# A nanobody interface with the small subunit of phosphomevalonate dehydratase

The target is the phosphomevalonate dehydratase small subunit of Methanococcoides burtonii: MVTIKIECRTIARGVAEGEVLLSEDALSFLGNVDPKTGVVVDPGHAIYGECIRDKILVFPHGKGSTVGSYVIYQLKKNNVSPAAMINIDSEPIVAVGAIISDIPLVDRLDKDPFTIFKNGDRVKVDSTSGFVELMDR

The starting binder is a nanobody (VHH): QVQLQESGGGLVQAGGSLRLSCAASGSISSIDAVGWYRQAPGKEREFVAAIFKDGGIDYRDSVKGRFTISRDNAKNTVYLQMNSLKPEDTAVYYCAALQLSPNYAYLYWGQGTQVTVSS

Residues are numbered sequentially along each chain, not by an antibody scheme. The site includes a hydrophobic helical surface (P92, I93, A95, V96, I99 and I100), a stretch from S65 to K77, and a strand (R9 to I11) followed by R13. In the starting design, all three complementarity-determining regions (CDRs) and part of the framework meet the hydrophobic surface. CDR2 and the framework also reach the second stretch, while CDR3 lies against the strand.

Each trial makes one edit to the running best. All structures and changes in binding are computed predictions, not measurements.

## CDR contacts around the target helices

The first trial, L98D, is predicted to bind worse than the starting design. L98 in CDR3 rests against target P92 and V96, and the aspartate variant cannot be placed reliably. The likely cost is that of burying a carboxylate against nonpolar side chains, which cannot replace its hydrogen bonds to water.

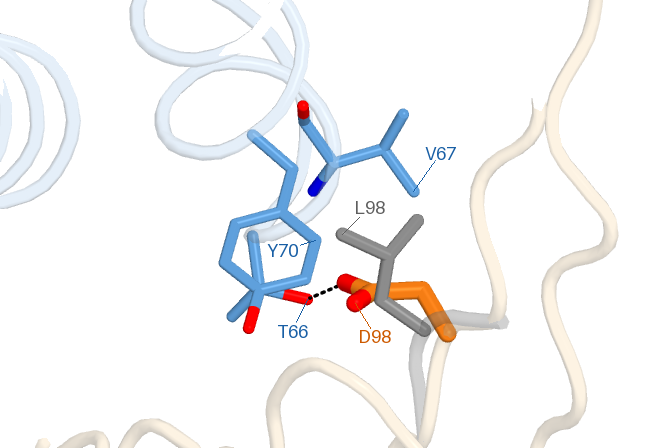
L98D near target T66, V67 and Y70, with the old binder laid onto the new pose; in all close-ups the old side chain is gray, the new one orange and target residues blue. In every panel, a dashed line is a polar contact in that particular model; the text goes by what most predictions agree on, which may be fewer bonds.

With D32I in CDR1, predicted affinity probably decreases. The original aspartate lies against target P92, whereas the isoleucine variant has no dependable modelled position. A nonpolar side chain might seem a good partner for a proline ring, so the contacts do not explain this tentative result.

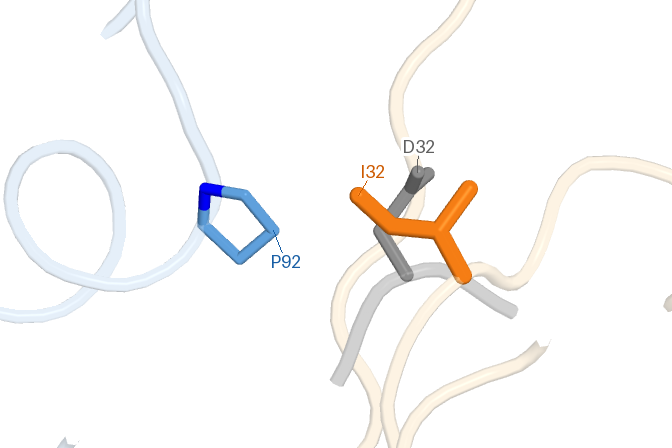
The binder edit D32I beside target P92.

D58S in CDR2 lowers predicted affinity. The aspartate contacts target V67 and forms a hydrogen bond to target S69; with serine, the arrangement of the complex is uncertain. Serine can also form hydrogen bonds, so the shorter reach or the missing charge may be responsible.

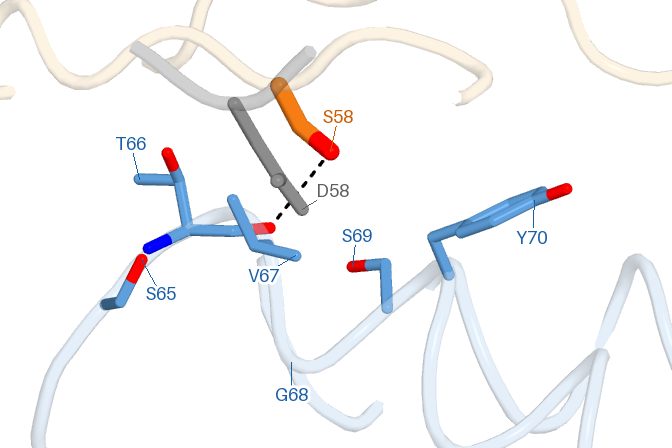
D58S with the target segment from S65 to Y70.

At the neighbouring CDR2 position, I57Q is predicted to bind worse. The isoleucine only grazes target T66, and the glutamine variant yields no trustworthy pose. So slight a contact explains little, although isoleucine may help support the shape of the loop.

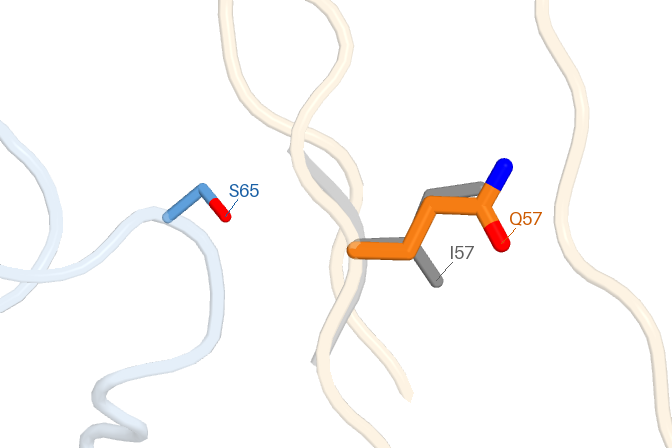
I57Q shown with target S65.

L107V in CDR3 decreases predicted affinity. The leucine sits against target I99, and the placement of the valine variant is unresolved. Valine is still hydrophobic but is shorter, which suggests that reach matters at this edge of the helix. The starting design remains the running best.

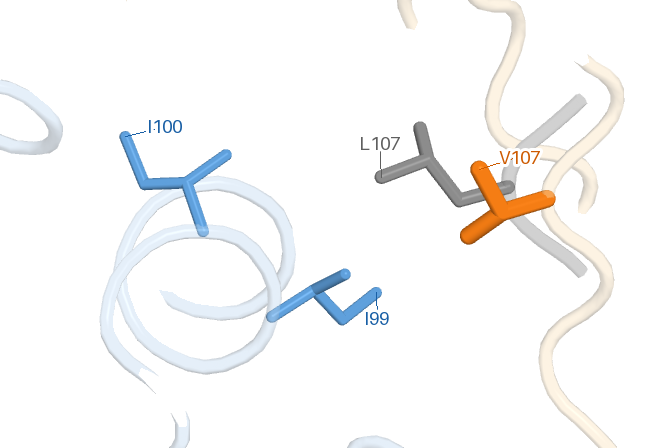
L107V alongside target I99 and I100.

## CDR3 at the strand and CDR1 at the helix

The N103G variant is predicted to bind worse. N103 in CDR3 makes only marginal contact with target R9 and T10, and the glycine variant cannot be positioned with confidence. Glycine allows many backbone conformations, so the edit may loosen the loop that faces the strand.

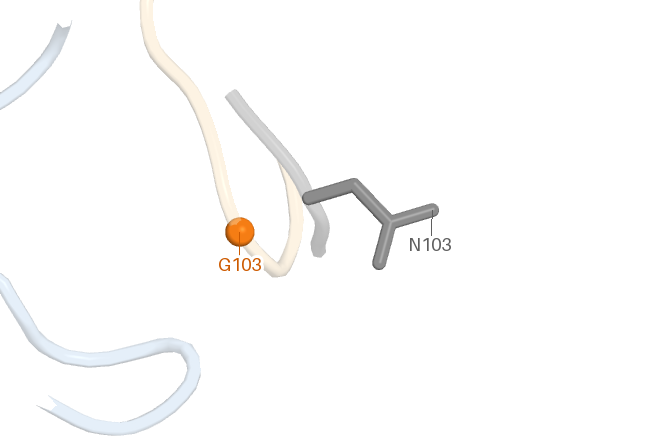
N103G, with the old binder laid onto the new pose and no target residue close enough to be drawn.

With Y104R, predicted affinity increases, and this design becomes the running best. The CDR3 tyrosine lies against target T10 and R13 and hydrogen-bonds to R13. Arginine keeps the T10 contact but loses that bond and brings its positive charge close to R13. Like charges ordinarily repel, so these contacts do not account for the gain.

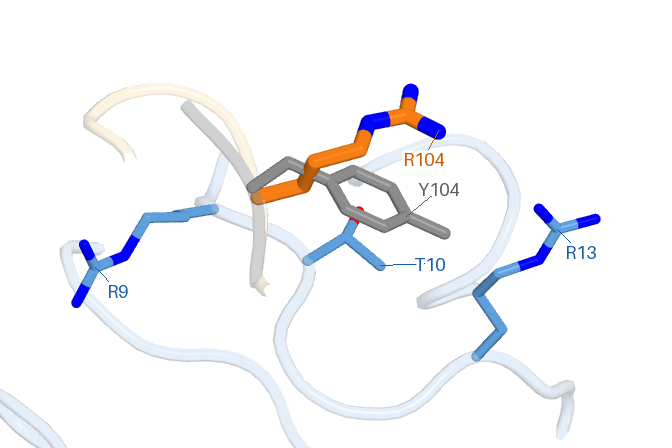
Y104R with target R9, T10 and R13.

A33M in CDR1 is predicted to bind better, making Y104R+A33M the running best. Alanine scarcely reaches target P92 and V96, whereas methionine settles against P92. Elsewhere, binder E46 gains contact with target Y70, and binder L107 with target V96, while binder D32, D58 and R60 lose their packing against target P92, V67 and Y70, respectively. A longer, flexible, nonpolar side chain plausibly fills space beside the helix, though the wider rearrangement may contribute.

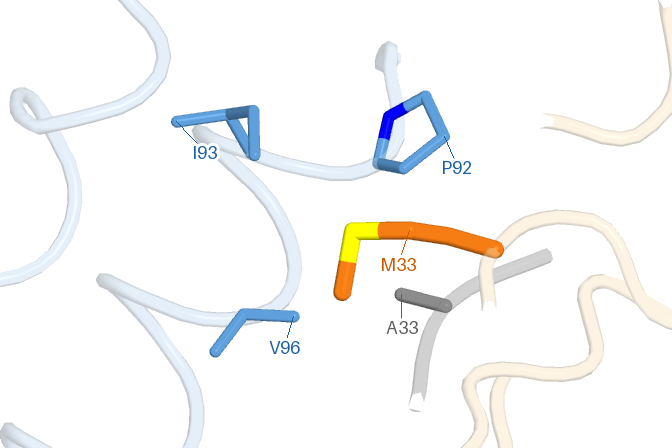
A33M facing target P92, I93 and V96.

A105S in CDR3 produces a large decrease in predicted affinity. Alanine shares a backbone-to-backbone hydrogen bond with target T10 and touches target I11. Serine retains both and adds a hydrogen bond to the I11 backbone, but binder E46 loses target Y70 and binder R104 loses target T10. The new bond may fail to repay the cost of removing water from a hydroxyl in a close, nonpolar setting.

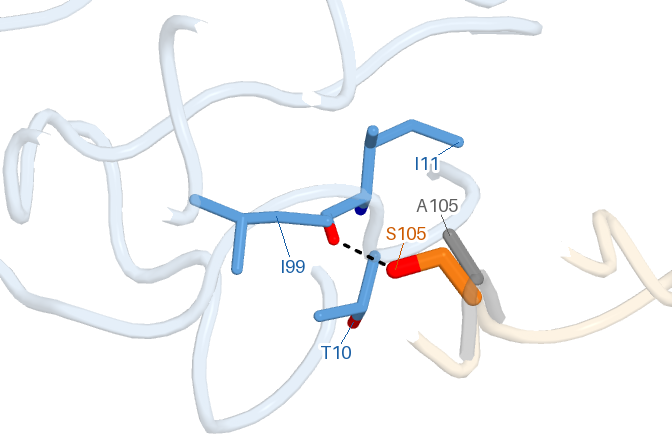
A105S among target T10, I11 and I99.

N103G, now made on Y104R+A33M, is predicted to bind far worse. Asparagine and glycine both merely brush target R9 and T10, yet framework contacts disappear between binder E46 and target Y70 and between binder F47 and target V67. The loss in both backgrounds suggests a role for N103 in loop conformation that its direct contacts do not reveal.

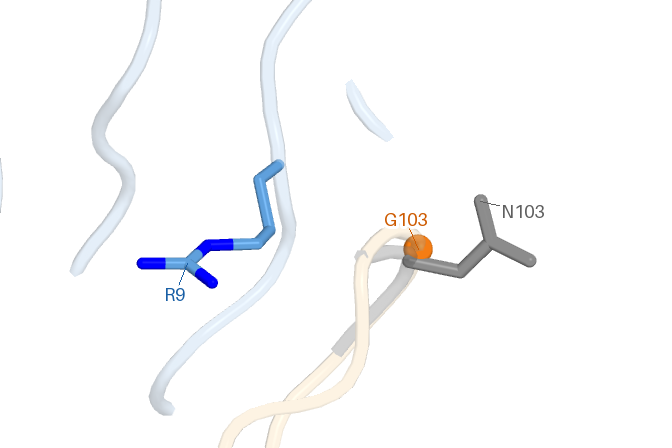
N103G shown with target R9.

## The hydrophobic helix and the surface around target T66

L98I in CDR3 reduces predicted affinity. In the running best, leucine contacts target P92, A95 and V96, and isoleucine meets the same residues. Around it, binder M33 shifts from target P92 to V96, binder D32 and A50 gain target P92 and T66, and binder E46 and F47 lose target Y70 and V67. Branching nearer the backbone may alter how the binder seats. Together with L98D, this suggests that both shape and hydrophobicity matter here.

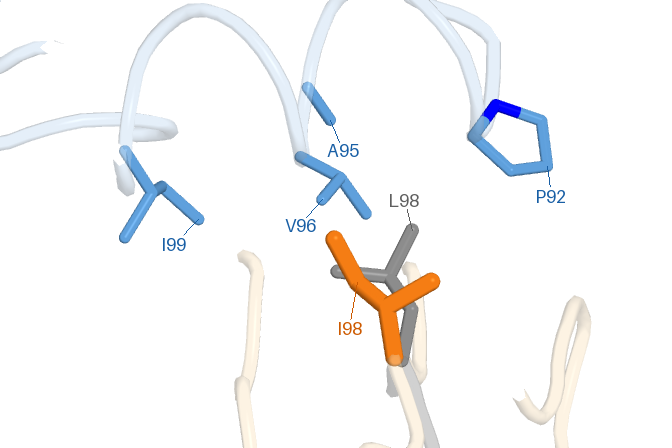
L98I with target P92, A95, V96 and I99.

The CDR2 edit D58T is predicted to bind worse. By this stage, aspartate rests on target T66 and hydrogen-bonds to its backbone. Threonine bonds instead to the backbone of target S65 and contacts S65, V67 and I93. Binder M33 and Y37 gain target V96 and binder F47 gains target I93, while binder E46 and L107 lose target Y70 and V96. Since neither serine nor threonine substitutes well, the carboxylate may offer a hydrogen-bonding geometry that a hydroxyl cannot.

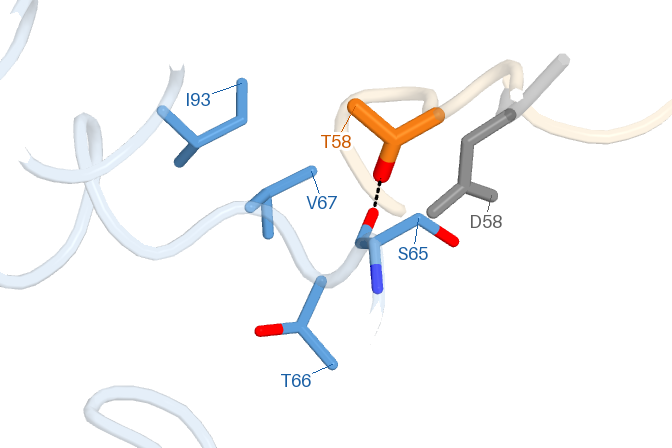
D58T beside target S65, T66, V67 and I93.

Predicted affinity increases slightly with F52E in CDR2, and the edit is carried forward into the running best. Phenylalanine lies against target P92 and I93, whereas glutamate contacts target T66. Binder M33 adds a contact with target V96, and binder E46 loses target Y70. Glutamate may suit the more polar surroundings of T66 while methionine compensates on the helix, but so small a gain supports only a cautious reading.

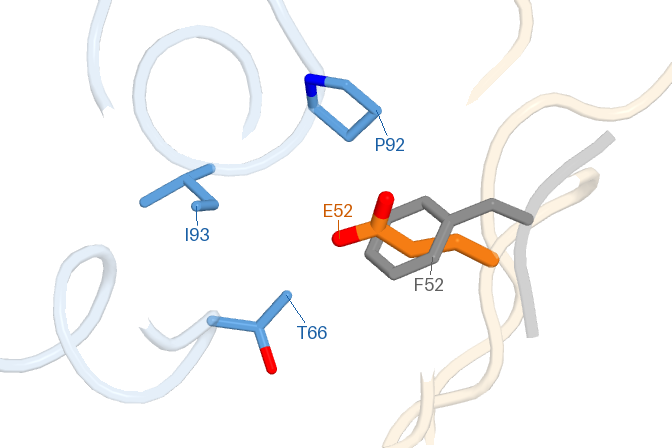
F52E with target T66, P92 and I93.

## The CDR3 loop along target R9 to I11

A105L is predicted to bind far worse. Alanine holds the backbone hydrogen bond to target T10 and fits against target I11; with leucine, no reliable arrangement emerges. The close approach of the two backbones probably leaves little room for a bulky side chain. Read alongside A105S, the result suggests that this position needs to be both small and nonpolar.

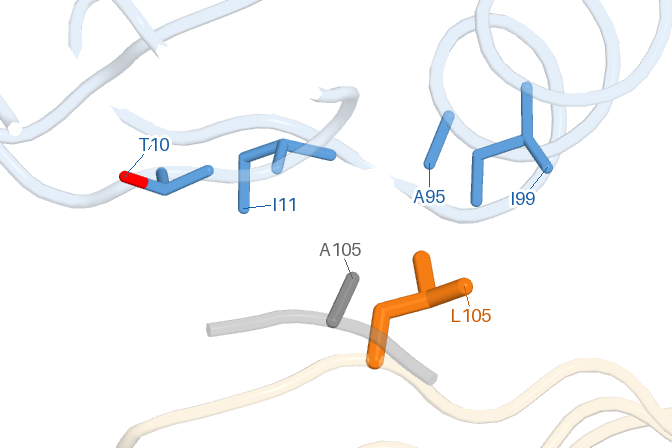
A105L among target T10, I11, A95 and I99.

With P102G, predicted affinity decreases. Proline makes glancing contact with target R9 and R108, and glycine only with R9. Binder D58 loses its hydrogen bond to the target T66 backbone, and binder L98 loses target A95. Binder M33 gains target I93, while binder E52 meets target P92 and approaches the like charge of target E91. Replacing a rigid residue with a flexible one may let CDR3 shift, with effects across the interface.

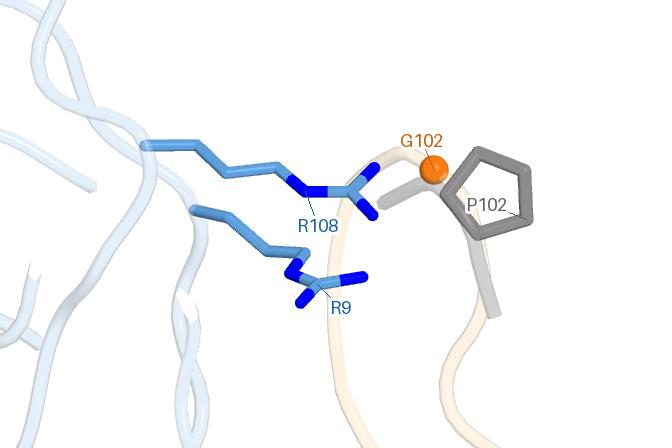
P102G near target R9 and R108.

## The interface as a whole

The overall best design is A33M+F52E+Y104R: QVQLQESGGGLVQAGGSLRLSCAASGSISSIDMVGWYRQAPGKEREFVAAIEKDGGIDYRDSVKGRFTISRDNAKNTVYLQMNSLKPEDTAVYYCAALQLSPNRAYLYWGQGTQVTVSS

It is predicted to bind far better than the starting design, and its interface is modelled with moderate confidence.

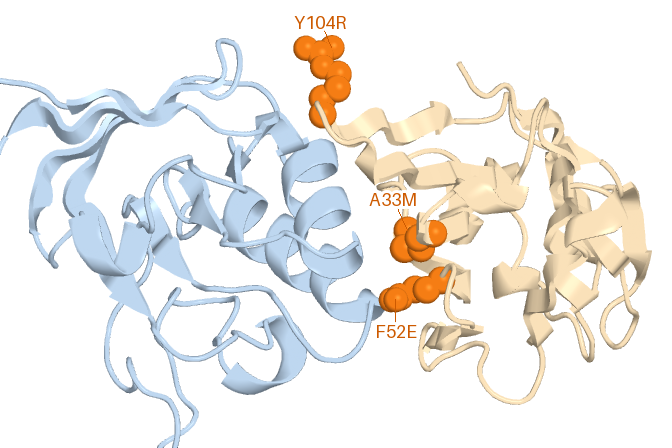
The whole final complex, with the target pale blue, the binder pale orange and the side chains that differ from the start as orange spheres.

The predictions favor a binder that covers the target's hydrophobic helix with nonpolar side chains of suitable length and shape. Binder M33, L98 and L100 gather around target P92, with M33 and L98 extending to V96, and binder L107 meets target I99. Methionine is preferred to alanine at 33, leucine to aspartate or isoleucine at 98, and leucine to valine at 107.

Along the strand, binder S101 and A105 make backbone hydrogen bonds with target R9 and T10. The predictions favor alanine at 105, with P102 and N103 retained, probably to preserve the loop's shape. Arginine is preferred to tyrosine at 104, for reasons the contacts leave open.

Near target S65 and T66, the predictions favor a hydrogen-bonding aspartate at binder position 58, isoleucine at 57 and, slightly, glutamate at 52. Binder E44 and F47 add framework contacts with target Y73 and V67, although no trial tests them. The changes to avoid are charge or altered branching at 98, a hydroxyl or extra bulk at 105, serine or threonine at 58, glycine at 102 or 103, and probably isoleucine at 32.